# A minibinder against a Rid family hydrolase

The surface covered by this 77-residue minibinder consisted of an exposed β-strand edge and the helix beside it, on a Rid family hydrolase from Arthrobacter zhaoguopingii.

Target sequence: MRASRASCRKEYNIVSPEFGAPARQALRNVGLALGAAGTNLANIVSLTVYLADARDAFEFIDICRELMDENFAPTAILGGIDLVLSGLRIEVQATAVIERP

Starting binder sequence: DDDDDDDRWVLIMRVNAKEIKITVIGGDREISFWARLFRDEDGKPKLEWLTYTNDDGEEEEEDGDFSDLREILRRFR

This is the structural model for those sequences.
């Protein structure tokens, strides 16, 4: 008995341009900066995220839960209109409070 | 320097795929750090160089790597 081909991958993954890798890299870069300051992603108190396509917001939220905390910091996500000409995918501004090292 | 800052310093990081800017605010001070990520021939990420702006608005070049920002901040006091 031939199993139904489960609804194949539609159209060469055109659903969304490769967003996940740039998004993960941006958060890792934030983590590198926090690590250099002696802290980590868990101490972020606020995130502001600029997306080229607002439809990537849910994927970005899932990535945040994976890489940070399930209840990660309050996050503002803006897409579409706030495009910097050179920025293609994502830019992150993170705010953290550190204790004196 | 006995006029210690409050132990709460705020970091504001603006991050994209190639550049990291960190602004640190503590007490009455604001210090900005600038680093650029660069890949060598082996594909390993490296910092291109690190500079910072002191309280007088003058840029100073720091010969450290990105991994020890606390050491740089400590010297700034």
């Amino acid at each position: 008995m031939r199993a139904s081909r489960a609804s194949c991958r539609k159209e060469y993954n055109i659903v969304s341009p490769e967003f996940g890798a740039p998004a993960r890299q941006a958060l890792r870069n934030v983590g590198l900066a926090l690590g250099a300051a002696g802290t980590n992603l868990a101490n972020i108190v606020s995130l502001t995220v600029y997306l080229a396509d607002a439809r990537d917001a849910f994927e970005f939220i899932d990535i945040c839960r994976e890489l940070m905390d399930e209840n990660f910091a309050p996050t503002a996500i803006l897409g579409g209109i706030d495009l910097v000409l050179s920025g293609l995918r994502i830019e992150v501004q993170a705010t953290a409070v550190i204790e004196r090292p | 320097d006995d006029d210690d800052d409050d132990d709460r310093w705020v970091l504001i990081m603006r991050v994209n795929a190639k550049e990291i800017k960190i602004t640190v605010i503590g007490g009455d001070r604001e210090i900005s750090f600038w680093a650029r990520l660069f890949r060598d021939e082996d594909g390993k990420p490296k910092l291109e160089w690190l500079t910072y702006t002191n309280d007088d608005g003058e840029e100073e070049e720091e010969d450290g790597d990105f991994s020890d920002l606390r050491e740089i901040l400590r010297r700034f006091r």

All structures were computed, and each substitution's effect was inferred from the predicted interface rather than measured. In the starting model, the binder's first strand formed backbone hydrogen bonds with target V92, A94, A96 and I98, while its second strand and second helix met the target helix between N29 and A37. Each design made one substitution in the template, the best binder up to that point, and was carried forward only where stated.

1. L37I altered a leucine in the binder's third strand that only grazed target N29. The design came out ahead in the prediction and became the template. Isoleucine rested against N29, which also gained a hydrogen bond from the backbone of binder A17. Branching nearer the backbone probably fitted this part of the helix more closely.

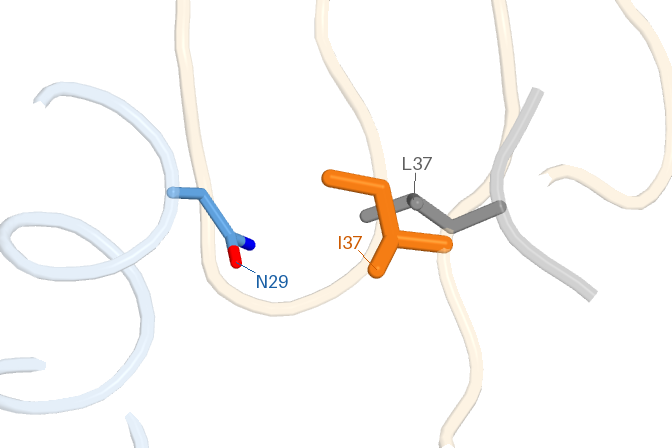
L37I beside target N29, with the old side chain in gray, the new one in orange and the target in blue. Each close-up shows one of several predicted models, with close polar atoms joined by dashes; only those that persist from model to model count as bonds in the text.

2. R70N replaced an arginine in the binder's second helix that lay against target A36. Predicted affinity was lower. Asparagine hydrogen-bonded to the backbone of target A37 and touched P101, but binder A17 lost its bond to target N29, and binder P45 and F66 left target L32. These distant losses may have outweighed the local gain.

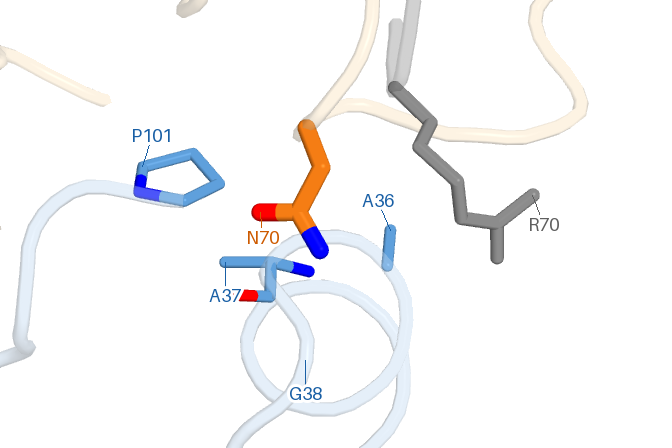
R70N near target A36, A37 and P101, with the old binder superimposed on the new pose.

3. In the binder's first strand, M13K changed a methionine nestled against target L34 and A94. The substitution was predicted to weaken binding greatly, and the binder could no longer be placed reliably. Burying a charge between the target's helix and strand was the likely cost.

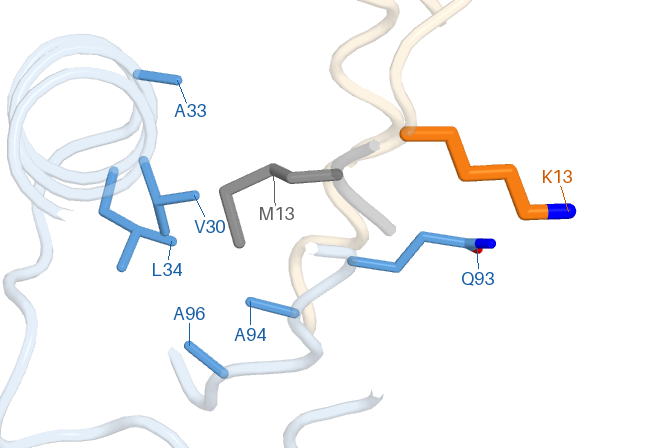
M13K among target V30, A33, L34, A94 and A96.

4. I22M exchanged a second-strand isoleucine that touched target A33. It was computed to be favorable and joined L37I in the template. Methionine touched the same alanine, while binder I12 lost contact with target Q93. A flexible chain may have settled better over A33, although the contacts did not explain the gain.

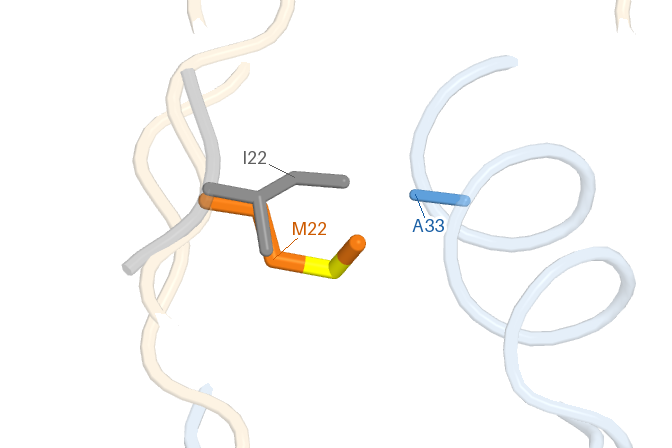
I22M beside target A33.

5. W9R removed a first-strand tryptophan that spread across target I98, R100 and P101. This design came out behind in the prediction. Arginine retained the backbone pairing and packing with I98 but not the other contacts, and binder D7 lost its backbone bond to R100. The broad ring probably suited this patch better than a positive charge near another arginine.

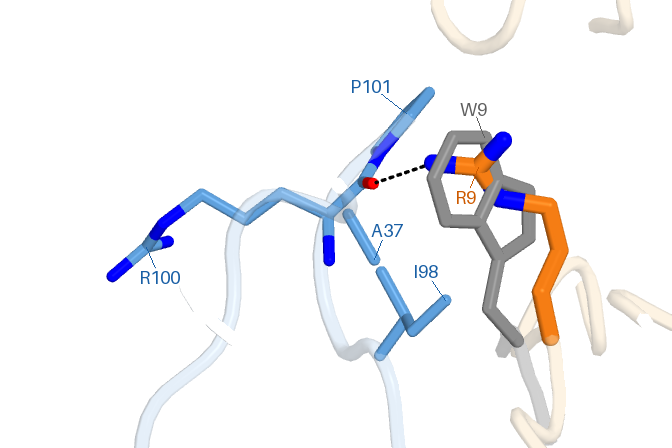
W9R with target A37, I98, R100 and P101.

6. F66V shrank a second-helix residue that leaned on target L32. Predicted affinity was essentially unchanged, and the template kept phenylalanine. Valine still reached L32, suggesting that this hydrophobic contact did not require a ring.

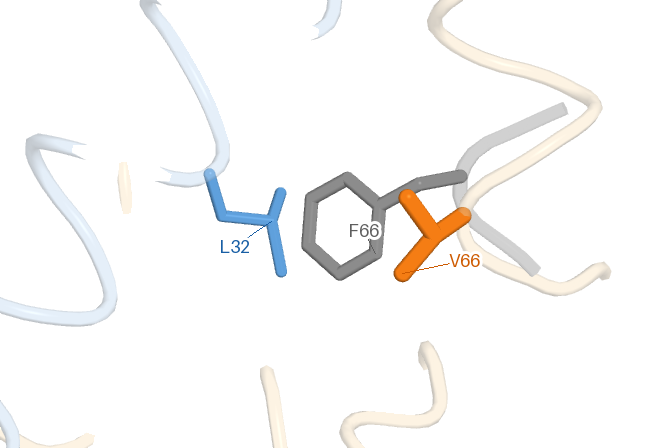
F66V beside target L32.

7. R8I replaced a first-strand arginine that only skirted target V97 through R100. The design came out about level in the prediction. Isoleucine made contact with target E99, but a nonpolar group against an acidic residue presumably offered little.

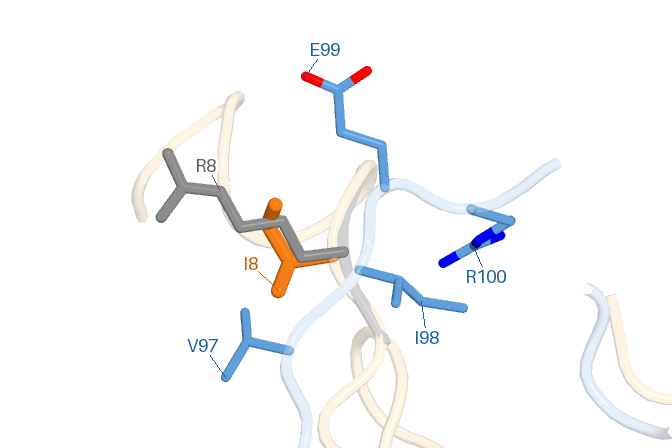
R8I alongside target V97, I98, E99 and R100.

8. In the binder's second helix, L69S changed a leucine that covered target A36. The substitution was computed to be strongly unfavorable. Serine scarcely reached the alanine. A small polar group probably left this nonpolar spot uncovered, and may also have loosened the binder's own core.

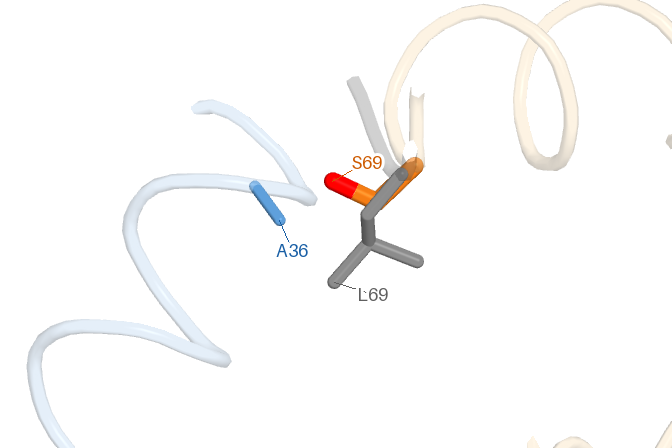
L69S beside target A36.

9. R14D reversed the charge of a first-strand arginine that formed a salt bridge with target E91 and lay along Q93. It was predicted to weaken binding. Aspartate sat against the likewise negative E91 and no longer reached Q93, so both repulsion and lost packing could have contributed.

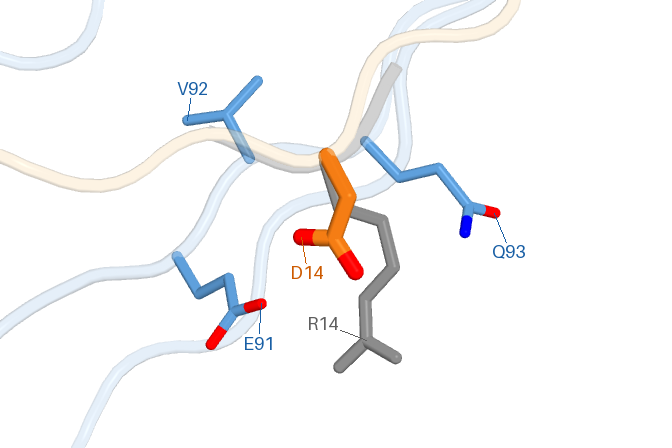
R14D opposite target E91, V92 and Q93.

10. I37E put glutamate in place of the third-strand isoleucine resting on target N29. Predicted affinity fell. Glutamate hydrogen-bonded to target Q25 but gave up the packing on N29, and binder P45 parted from target L32. The new polar bond apparently did not repay the loss of a close fit.

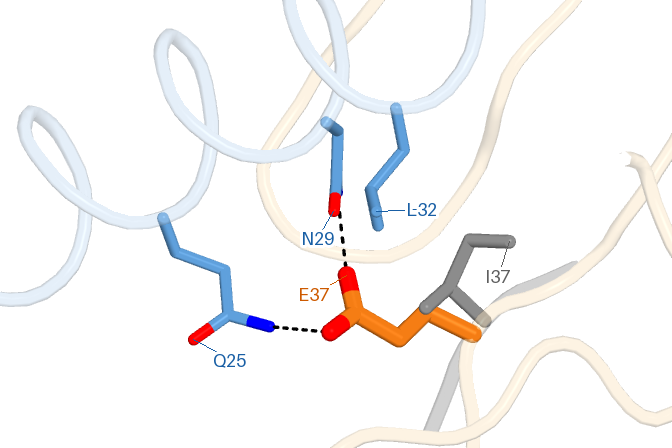
I37E with target Q25, N29 and L32.

11. L73Y enlarged a second-helix leucine that touched target A36 and A37. The design fell behind the template in the prediction. Tyrosine touched the same alanines, so the contacts gave no explanation; its rigid ring may simply have fitted less well.

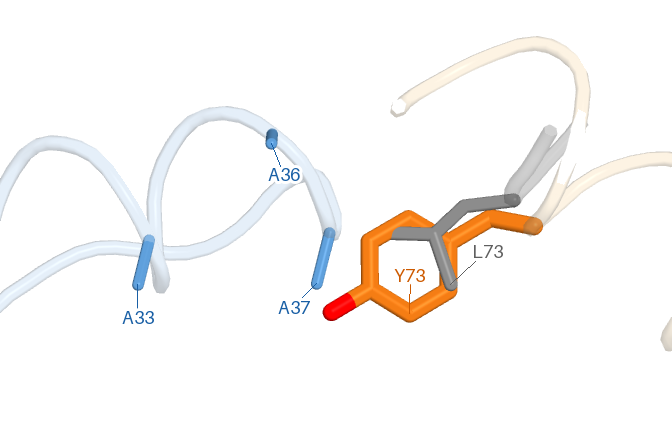
L73Y near target A33, A36 and A37.

12. At the binder's C-terminus, R77E replaced an arginine in contact with target P101. The change was computed to be unfavorable. Glutamate found no lasting partner on the target, and binder M22 lost its contact with target A33. Arginine's longer reach may have helped to steady the pose.

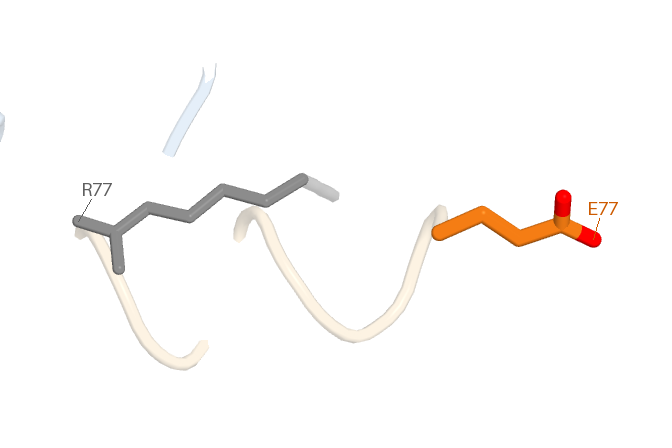
R77E, with the old binder superimposed on the new pose and no target residue near enough to show.

13. N16F altered the loop after the binder's first strand, where asparagine touched target L88 and E91 and hydrogen-bonded through its backbone to N29. Predicted affinity was far lower. No dependable arrangement of the complex emerged, possibly because the phenyl ring was too bulky for this corner.

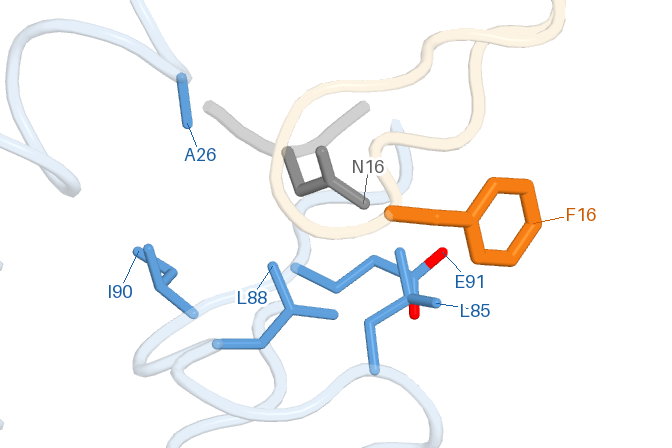
N16F superimposed on the earlier pose, near target A26, L85, L88, I90 and E91.

14. E19P introduced proline at a second-strand position with no persistent target contact. The design came out far behind in the prediction. Proline had no steady contact either, but binder N16 lost its backbone bond to target N29 and binder I20 left target A33. Lacking an amide hydrogen and restricting the backbone, proline probably distorted the strand and the adjoining loop.

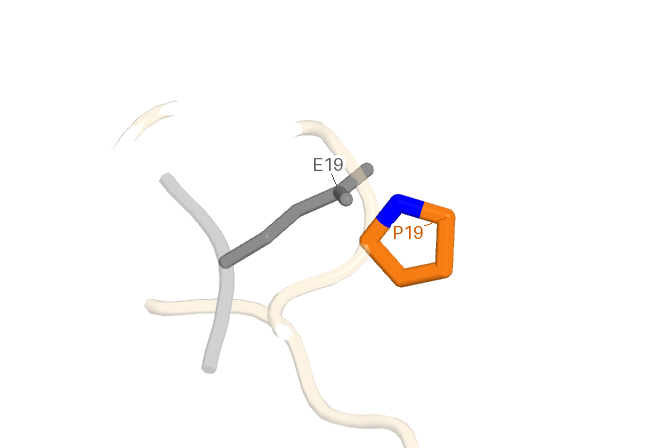
E19P, with the old binder superimposed on the new pose and no target residue within drawing range.

15. V15W replaced a first-strand valine that fitted against target N29 and V30 while its backbone paired with V92. This was predicted to weaken binding severely, and the binder's position became uncertain. The space between helix and strand was probably too tight for an indole ring.

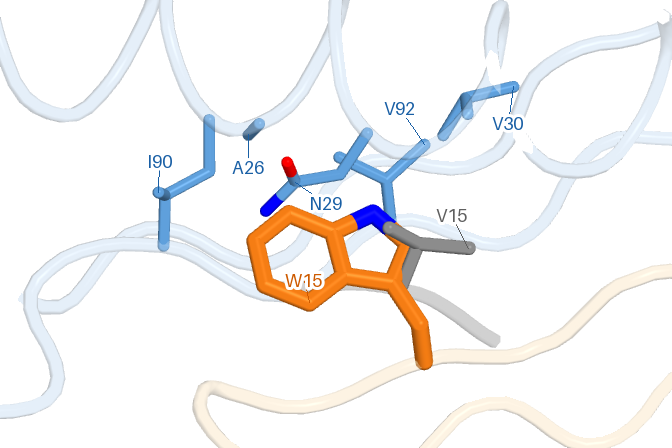
V15W among target A26, N29, V30, I90 and V92.

16. R14H substituted histidine for the arginine that engaged target E91 and Q93. The effect was computed to be roughly neutral, and arginine stayed. Histidine kept the Q93 contact without the salt bridge, while binder R39 gained a hydrogen bond to target Q25. The bridge thus seemed dispensable, although the new bond may have compensated.

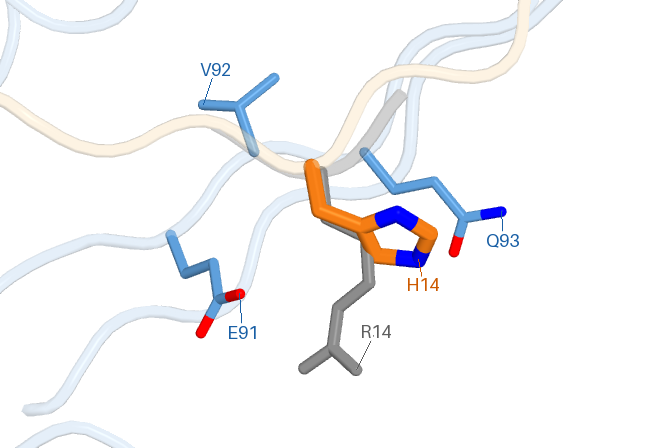
R14H opposite target E91, V92 and Q93.

17. N16T placed threonine at the loop position where asparagine met target L88, E91 and N29. It was predicted to strengthen binding and entered the template. Threonine preserved those contacts, while binder E19 reached target L85 and binder I20 lost target A33. A compact, branched residue may have set the loop in a more suitable shape.

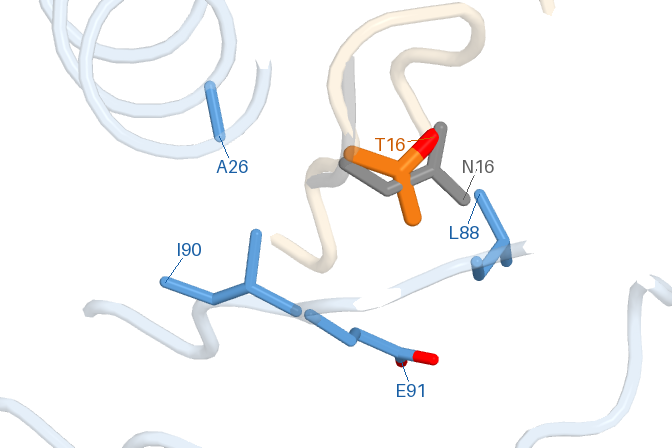
N16T near target A26, L88, I90 and E91.

18. R14G stripped away the side chain that paired with target E91 and lay along Q93. The design came out behind in the prediction. Glycine made only glancing contact with the target strand, and binder R39 lost a hydrogen bond to target N29. Since histidine had been tolerated, lost Q93 packing or a floppier strand was a likelier cause than the missing salt bridge.

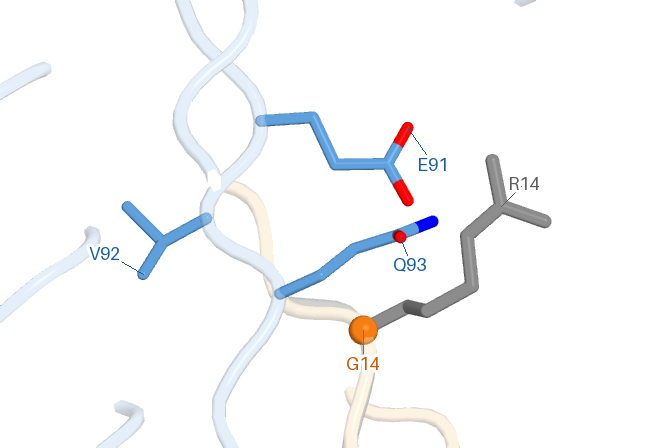
R14G opposite target E91, V92 and Q93.

The best binder overall was design 17, which carried L37I, I22M and N16T. Its interface was modelled with confidence, and its predicted affinity was far higher than that of the starting binder.

Final binder sequence: DDDDDDDRWVLIMRVTAKEIKMTVIGGDREISFWARIFRDEDGKPKLEWLTYTNDDGEEEEEDGDFSDLREILRRFR

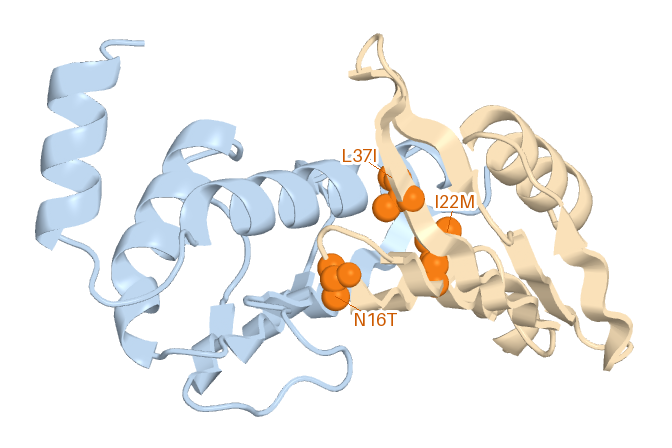
The final complex, with the target in pale blue, the binder in pale orange and the side chains from L37I, I22M and N16T as orange spheres.

The predictions favored a binder that paired a strand with the target's strand edge and covered the neighboring helix with nonpolar side chains. Along the binder strand, this meant a broad aromatic at position 9, methionine at 13, a small hydrophobic residue at 15, and arginine or histidine at 14 to reach target Q93. Threonine was preferred at loop position 16. Over the target helix, the preferred binder residues were I37 against N29, M22 against A33, and L69 and L73 around A36. Arginine fared better than the alternatives tried at binder positions 70 and 77, whereas 8 and 66 tolerated isoleucine and valine, respectively.

The changes to avoid in the binder, according to the predictions, were charge at positions 9, 13 and 37, large rings at 15, 16 and 73, a small polar residue at 69, aspartate or glycine at 14, and proline at 19 in the second strand.